User: One phenylalanine in this site is ringed by binder side chains in the starting model. What protein does it belong to?

Model: A DUF192 domain-containing protein from Bacillales, possibly shown here as a single domain. The binder is a nanobody. Nothing is measured in a lab: every structure and outcome is computed.

User: Here are the sequences, each numbered sequentially rather than by an antibody scheme.

Target: MEISLPFEIKVADSYWARLKGLLFYKKPFTDEGLLITRCKSVHMFFMRFPIDVVFLDHSNKVVRAIPNLKPWKVVPPIPNADSALELPIGTIVKNHITEGDTIKL

Starting nanobody: EVQLVESGGGLVQPGGSLRLSCTASGMIFRIPYMGWYRQAPGNQRELAATISSGGSTYYADSVKGRFTISRDKNTVYLQMNSLKPEDTAVYYCHLLNVLRGRDYIMYWGQGTQVTVSS

A model of the two together, with the target as the first chain:
Amino acid sequence: MEISLPFEIKVADSYWARLKGLLFYKKPFTDEGLLITRCKSVHMFFMRFPIDVVFLDHSNKVVRAIPNLKPWKVVPPIPNADSALELPIGTIVKNHITEGDTIKL
Amino acid sequence: EVQLVESGGGLVQPGGSLRLSCTASGMIFRIPYMGWYRQAPGNQRELAATISSGGSTYYADSVKGRFTISRDKNTVYLQMNSLKPEDTAVYYCHLLNVLRGRDYIMYWGQGTQVTVSS
């Protein structure tokens, strides 16, 4: 139930870093993930590629895992979510991430 | 409170045209994305077209070349040409207001019926 990912997870913790990330995602992630703190929902408007998204509670327990979230989709607020972990496509399947697992961050 | 006021729906014959409009009002600092979803009976609501504050547009494949979205500040317009029976749906104006980070708030209009039938 505890999962360690094989790449760095960066934290989006400033207004400008978050705003830039949303506007400038032009190429797929390869060897990193992005943790967006205090986040219950995700929009994919004007994204150019799909990603995996994992919503975590305050203890980094998975409350929702969404593989292959495509551009132009939105994910409404997830109950009990405290953060959103944005991952390269395929990460959820490769690491067998499911609800109830804990992500080691 | 953000409110969306839609107009322009109705009944039209195949091949006809309609123009939808939607005006957003209320406490809006920026309106990054406005546009239209549609929902045919028995189907999920789908994004048909959207436009950013900078003028970048998106169209679903099913409407490309027939629908044109445009925007003047807080008002969005959807020109629908060469309408087909498959375009019959309730059209919902949407406003996606981006919060800090990846979060968003979506606002919806009440919907306007578009019916394409002979």
């Amino acid at each position: 139930m505890e999962i360690s990912l094989p790449f760095e997870i960066k934290v989006a913790d400033s207004y400008w870093a978050r705003l830039k990330g949303l506007l400038f995602y032009k190429k797929p992630f390869t060897d990193e993930g992005l943790l967006i703190t205090r986040c219950k929902s995700v929009h994919m408007f004007f994204m150019r590629f799909p990603i995996d998204v994992v919503f975590l509670d305050h203890s980094n327990k998975v409350v929702r895992a969404i593989p292959n979230l495509k551009p132009w989709k939105v994910v409404p607020p997830i109950p009990n979510a405290d953060s959103a972990l944005e991952l390269p496509i395929g990460t959820i399947v490769k690491n067998h991430i499911t609800e109830g697992d804990t992500i080691k961050l | 409170e953000v409110q969306l006021v839609e107009s322009g729906g109705g009944l039209v014959q195949p091949g006809g045209s309609l123009r939808l409009s939607c005006t957003a009002s209320g406490m809006i600092f920026r309106i990054p994305y406005m546009g239209w979803y549609r929902q045919a009976p028995g189907n999920q609501r789908e994004l048909a077209a959207t436009i950013s504050s900078g003028g970048s547009t998106y169209y679903a494949d099913s409407v490309k070349g027939r629908f044109t979205i445009s925007r003047d500040k807080n008002t969005v317009y959807l020109q629908m040409n060469s309408l087909k029976p498959e375009d019959t749906a309730v059209y919902y104006c949407h406003l996606l207001n981006v919060l800090r980070g990846r979060d968003y708030i979506m606002y919806w209009g009440q919907g306007t019926q578009v019916t394409v039938s002979s």

How do they meet?

Model: That phenylalanine is the target's F45, surrounded by binder Y33, L47, T50, H94 and L96. The binder's CDR2 rests on target F46 and W72, while CDR3 runs along the target loop from C39 to H43. Each trial makes one replacement in the binder and compares it with the reference, the best design so far.

User: Should L96Y be avoided?

Model: Yes, predicted binding drops sharply. In CDR3, L96 nestles between target H43 and F45. With tyrosine, the binder has no reliable modelled placement, so there are no new contacts to inspect. The larger ring may not fit.

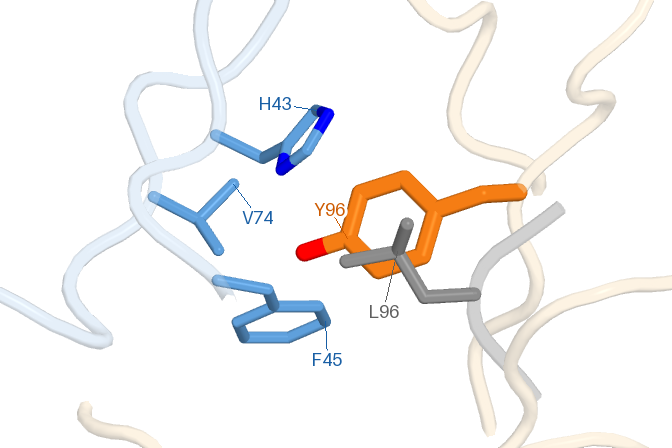
L96Y beside target H43, F45 and V74, with the old side chain gray, the new one orange and target residues blue. Here and below, any dashes link polar atoms that lie close in one sampled model; some don't hold up in repeat predictions, and the text doesn't count them.

User: I need a binder at least as good as the reference. Does Y58V clear that bar?

Model: No, it is predicted to fall far short. Y58, in CDR2, lies against target W72, and the valine variant finds no convincing pose. A short, branched side chain probably cannot cover the tryptophan as a ring does.

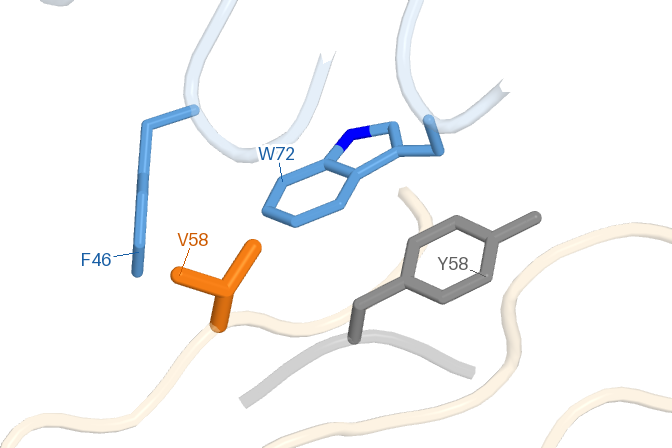
Y58V near target F46 and W72.

User: Is D103Y predicted to strengthen or weaken binding?

Model: To weaken it greatly. D103, in CDR3, touches target C39 and hydrogen-bonds to S41 and to the backbone of K40 and S41. Tyrosine leaves the docking uncertain, perhaps because it is too bulky for this close polar fit.

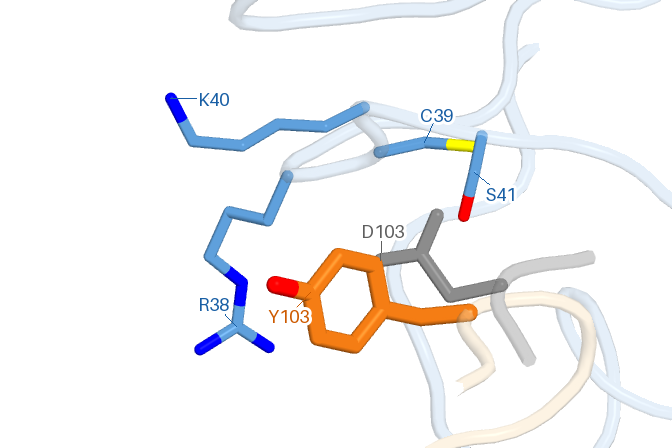
D103Y against target R38, C39, K40 and S41.

User: Should L96V be avoided?

Model: Yes, the predicted loss is large, and no dependable complex emerges. Valine keeps leucine's hydrophobic character but is shorter, so it may fail to bridge target H43 and F45.

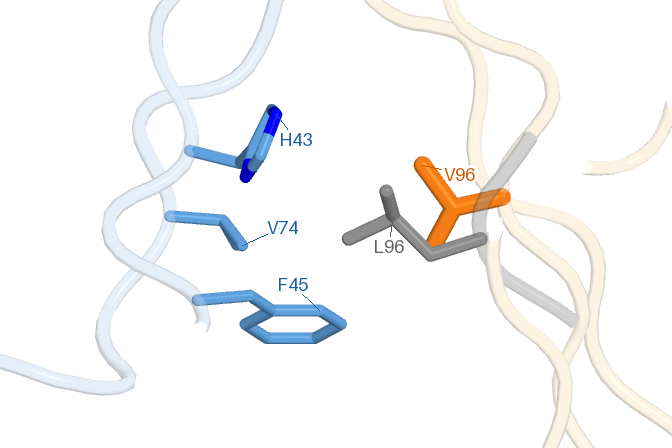
L96V with target H43, F45 and V74.

User: Does D103N at least match the reference?

Model: Yes, it surpasses it in the prediction and becomes the reference. Asparagine keeps the contact with target C39 and the hydrogen bond to S41, though not aspartate's bonds to the backbone. Binder R100 gains a hydrogen bond to the target's T37 backbone, while binder R102 loses its salt bridge to E86. A compact polar group seems to suit position 103, with no need for a charge.

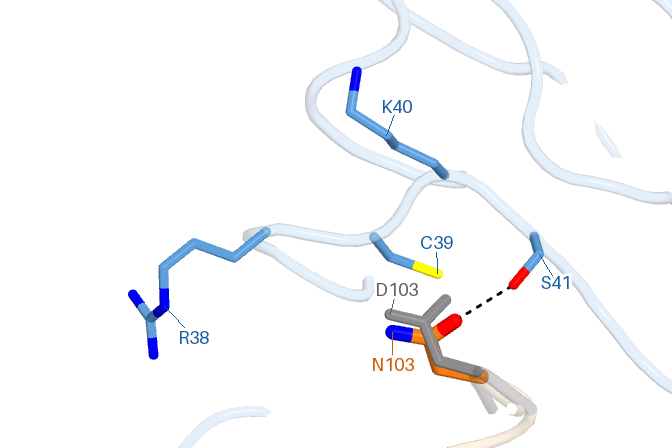
D103N alongside target R38, C39, K40 and S41.

User: Is Y58W expected to strengthen or weaken binding?

Model: To weaken it, so the reference stays. Tryptophan still leans on target W72, binder V98 picks up contact with H43, and binder R102 trades packing on E86 for a salt bridge. These contacts don't explain the loss, though the double ring may be oversized.

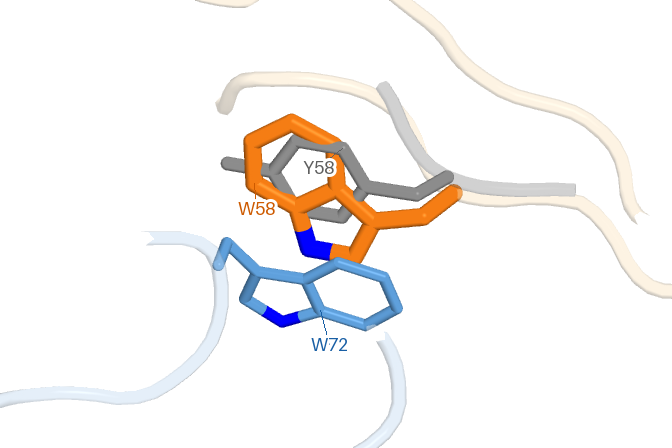
Y58W next to target W72.

User: Should I steer clear of Y33N?

Model: Yes, predicted binding falls steeply. Y33, in CDR1, spans target F45 and F46, and with asparagine the binder's position becomes unclear. A small polar amide is probably a poor partner for two phenylalanines.

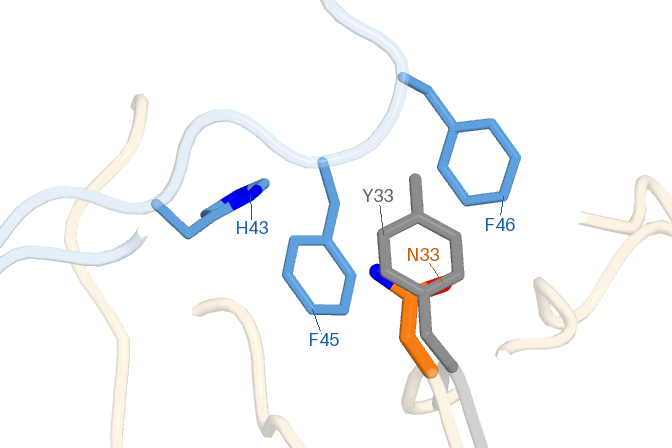
Y33N near target H43, F45 and F46.

User: Does L96I hold up against the reference?

Model: No, its predicted binding is far weaker. Isoleucine keeps leucine's contact with target F45 but loses H43. Binder Y33 and V98 now touch H43, and binder R102 pairs with E86, without making up the difference. Since the two side chains are isomers, shape appears to be what matters.

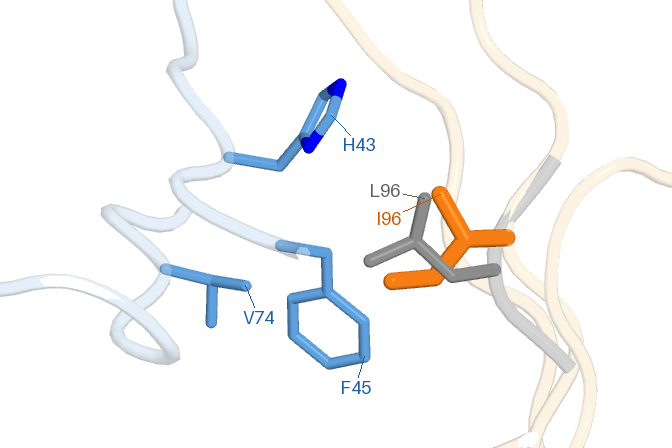
L96I beside target H43, F45 and V74.

User: Which way is G101Y predicted to move binding?

Model: It strengthens predicted binding and joins D103N in the reference. The CDR3 glycine only grazes target I36. Tyrosine packs against A12 and I36 and hydrogen-bonds to the backbone of D13 and A17. Binder V98 also gains contact with target H43, and binder R102 reaches L23 and forms the E86 salt bridge. The ring likely fills unused space, with its hydroxyl adding a polar anchor.

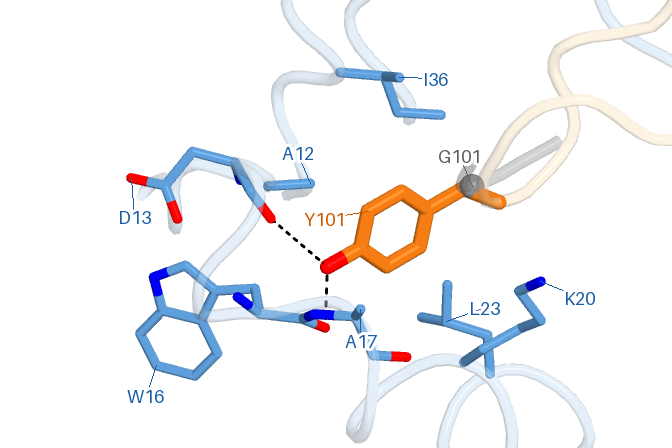
G101Y among target residues including A12, D13, A17 and I36.

User: Should Y33F be avoided?

Model: Not necessarily; it is predicted to be neutral, and the reference stays. Phenylalanine covers target F45 and F46 as tyrosine does, although binder Y37 loses touch with F45 and binder R102 with L23. Taken with Y33N, this suggests the ring matters and the hydroxyl is dispensable.

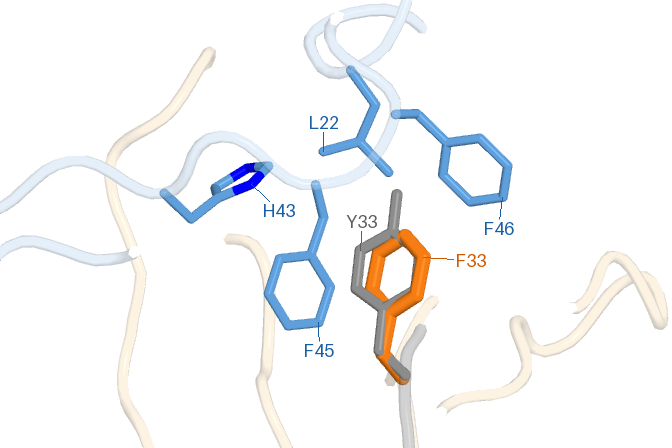
Y33F with target L22, H43, F45 and F46.

User: Is Y58H at least as good as the reference?

Model: Yes, it roughly matches it in the prediction, without displacing it. Histidine keeps the packing on target W72, while binder R102 slips away from L23. A single flat ring seems sufficient, even a fairly polar one.

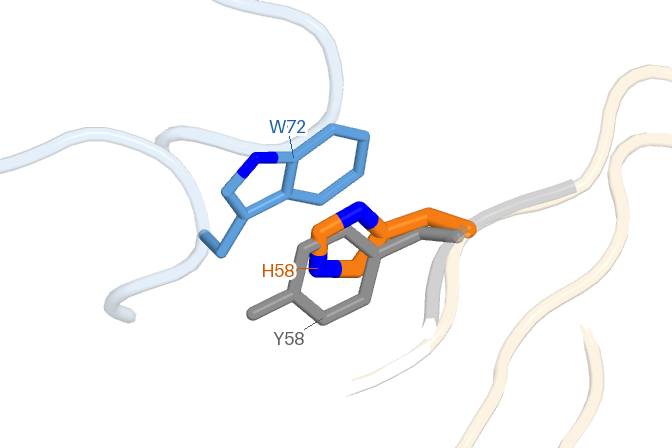
Y58H against target W72.

User: Is S56L predicted to strengthen or weaken binding?

Model: Neither; predicted binding stays about the same, so serine stays. Both side chains touch target F46 from CDR2, and binder R102 again loses L23. Extra hydrophobic bulk brings no new partner, perhaps because this position sits at the rim.

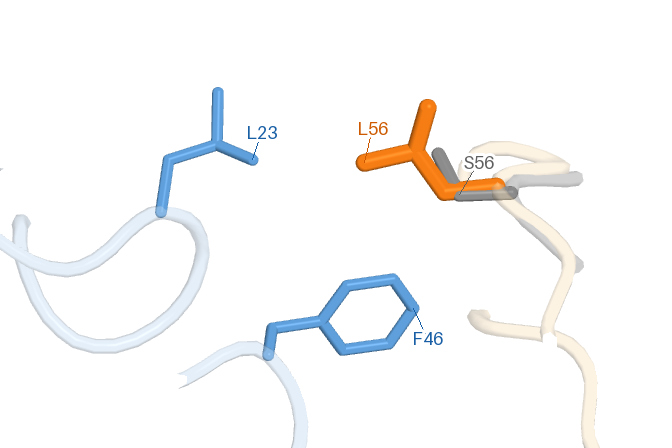
S56L near target L23 and F46.

User: Is V98Q one to avoid?

Model: Yes, predicted binding drops heavily. V98, in CDR3, rests on target H43, and the glutamine variant gives no trustworthy pose. A longer, polar side chain may disturb a snug contact.

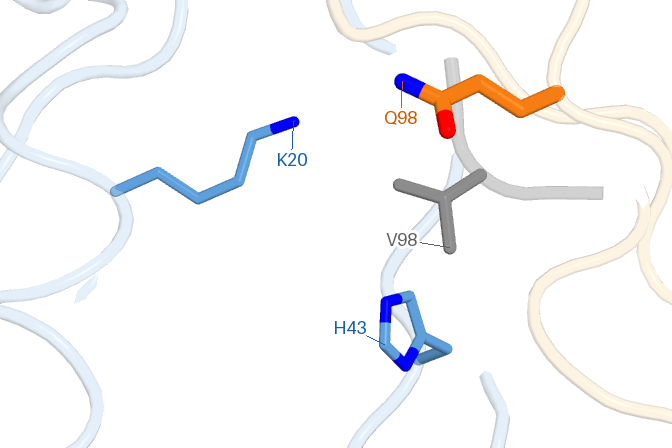
V98Q laid onto the earlier design's pose, near target K20 and H43.

User: Does Y104I clear the bar set by the reference?

Model: No, it is predicted to miss by a wide margin. Y104, in CDR3, packs on target S41, V42, H43, V74 and V75. Its backbone hydrogen-bonds to S41, and its side chain to the backbone of V75. With isoleucine the binder is not confidently placed. Both the broad ring and the hydroxyl are gone, and this trial cannot separate their roles.

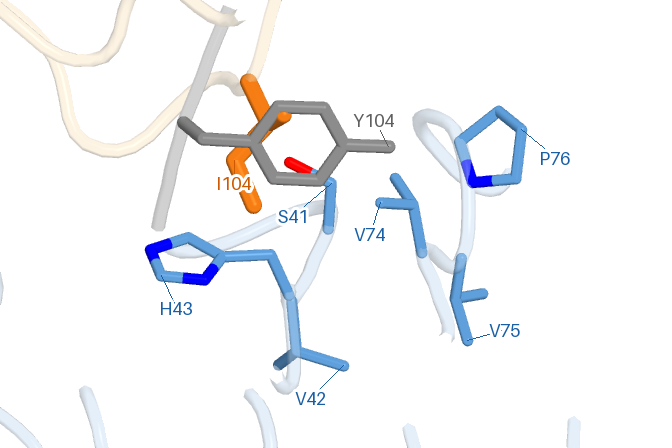
Y104I among target S41, V42, H43, V74, V75 and P76.

User: Is Y58L expected to strengthen or weaken binding?

Model: To weaken it severely, with no clear pose to replace tyrosine's contact with target W72. Leucine and valine both fare badly, tryptophan less badly, and histidine holds level. I infer that this spot favors a modestly sized aromatic ring over hydrophobicity alone.

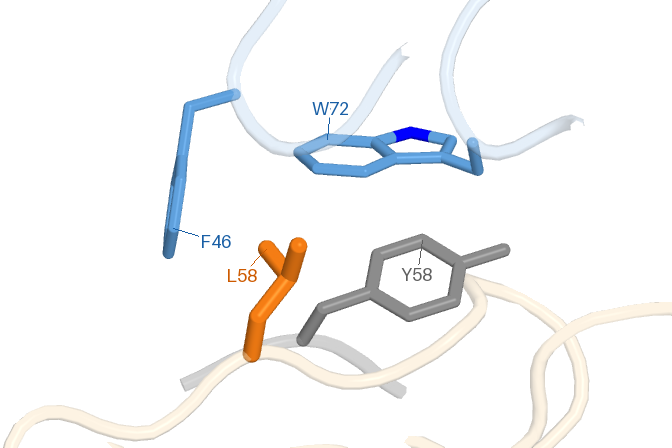
Y58L beside target F46 and W72.

User: Should R100Y be avoided?

Model: Not necessarily; predicted binding is about level, so it is not carried forward. R100, in CDR3, hydrogen-bonds to target T37 and the backbone of A12 and T37, but sits near the like-charged R38. Tyrosine removes that charge, packs on D13, S14 and I36, and bonds to the backbone of T37 and R38. However, binder Y101 loses I36, binder R102 loses L23, and binder R30 approaches the target's positive R18. Gains and losses may cancel.

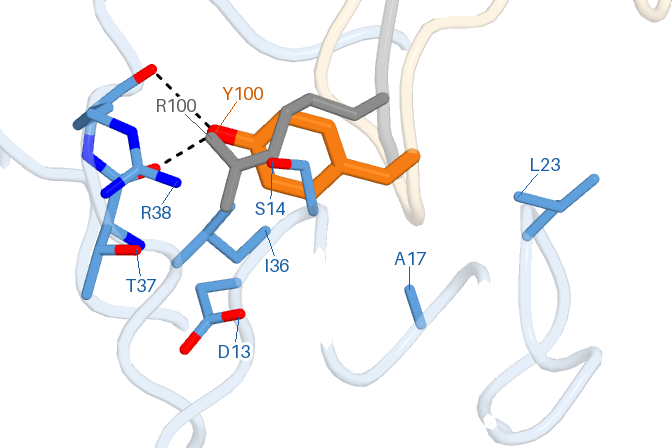
R100Y near target residues including D13, S14, I36, T37 and R38.

User: Does L96F measure up to the reference?

Model: No, it is predicted to fall well below, and its placement is unresolved. Leucine's fit between target H43 and F45 is apparently exacting, since larger, smaller and differently branched side chains all do much worse.

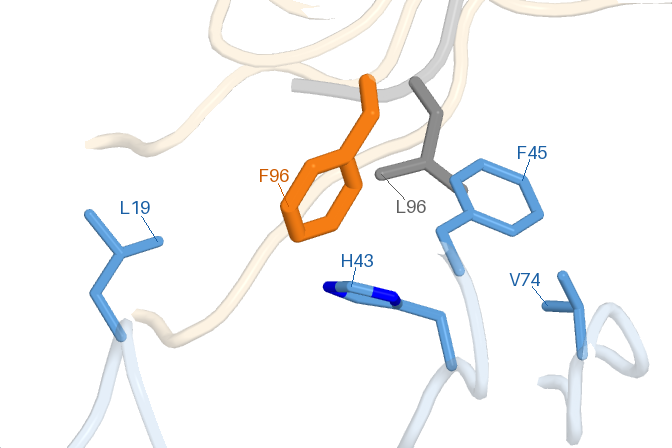
L96F with target L19, H43, F45 and V74.

User: Is R100N predicted to strengthen or weaken binding?

Model: To strengthen it, and it enters the reference. Asparagine keeps only the hydrogen bond to the target's T37 backbone and removes the positive charge near R38. Relief of repulsion may help, but tyrosine also removes the charge with no net gain. Asparagine's small size may matter too, by leaving room for binder Y101.

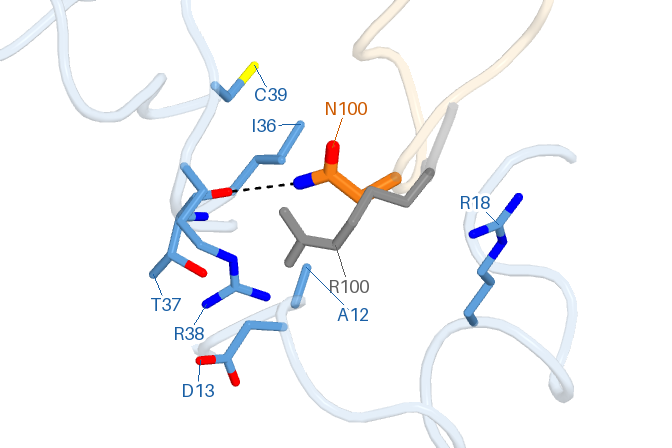
R100N near target residues including A12, T37 and R38.

User: With N100 in place, should V98Q be avoided?

Model: Yes, the predicted drop is again large, and valine stays. This time there is a pose, in which glutamine touches target H43, as valine does, and adds a hydrogen bond to it. The contacts don't account for the loss, though burying a flexible polar group may cost more than that bond returns.

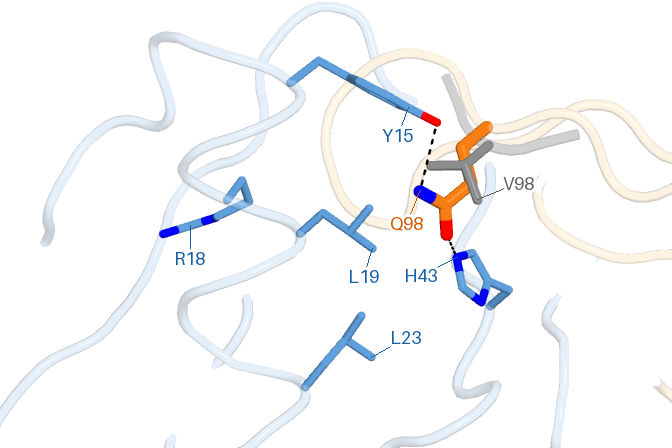
V98Q among target Y15, R18, L19, L23 and H43.

User: Which design comes out best overall?

Model: The one carrying D103N, G101Y and R100N, all in CDR3. Its predicted binding is far better than the start's, and its interface is confidently modelled. Here binder Y101 packs on target A12, A17, R18 and I36 and hydrogen-bonds to the R18 backbone.

Final sequence: EVQLVESGGGLVQPGGSLRLSCTASGMIFRIPYMGWYRQAPGNQRELAATISSGGSTYYADSVKGRFTISRDKNTVYLQMNSLKPEDTAVYYCHLLNVLNYRNYIMYWGQGTQVTVSS

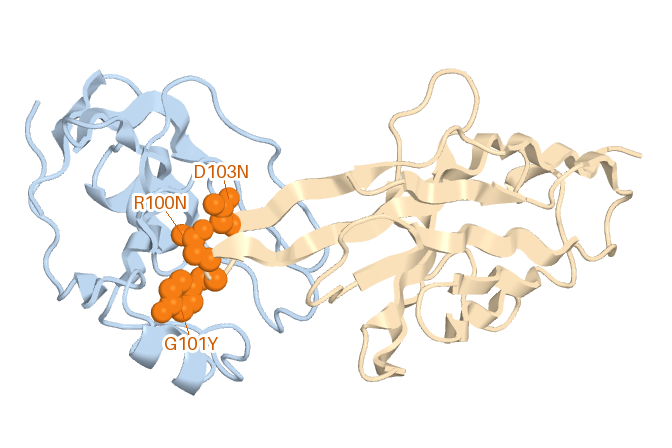
The whole final complex, with the target pale blue, the binder pale orange and the side chains that differ from the start as orange spheres.

User: So what does this target want from a binder?

Model: The predictions favor closely fitted cover for the target's ring-bearing residues. That means tyrosine or phenylalanine at binder position 33 over F45 and F46, leucine at 96 between H43 and F45, and valine at 98 on H43. Tyrosine or histidine suits 58 against W72, and tyrosine suits 104 beside V74 and V75. Position 56 accepts serine or leucine.

Along the target's T37 to S41 stretch, they favor small, neutral hydrogen-bonding side chains, with asparagine at binder positions 100 and 103. Between those, tyrosine at 101 reaches the target surface around A17 and I36.

They argue against every replacement tried at 96, aliphatic side chains or tryptophan at 58, asparagine at 33, glutamine at 98, tyrosine at 103 and isoleucine at 104.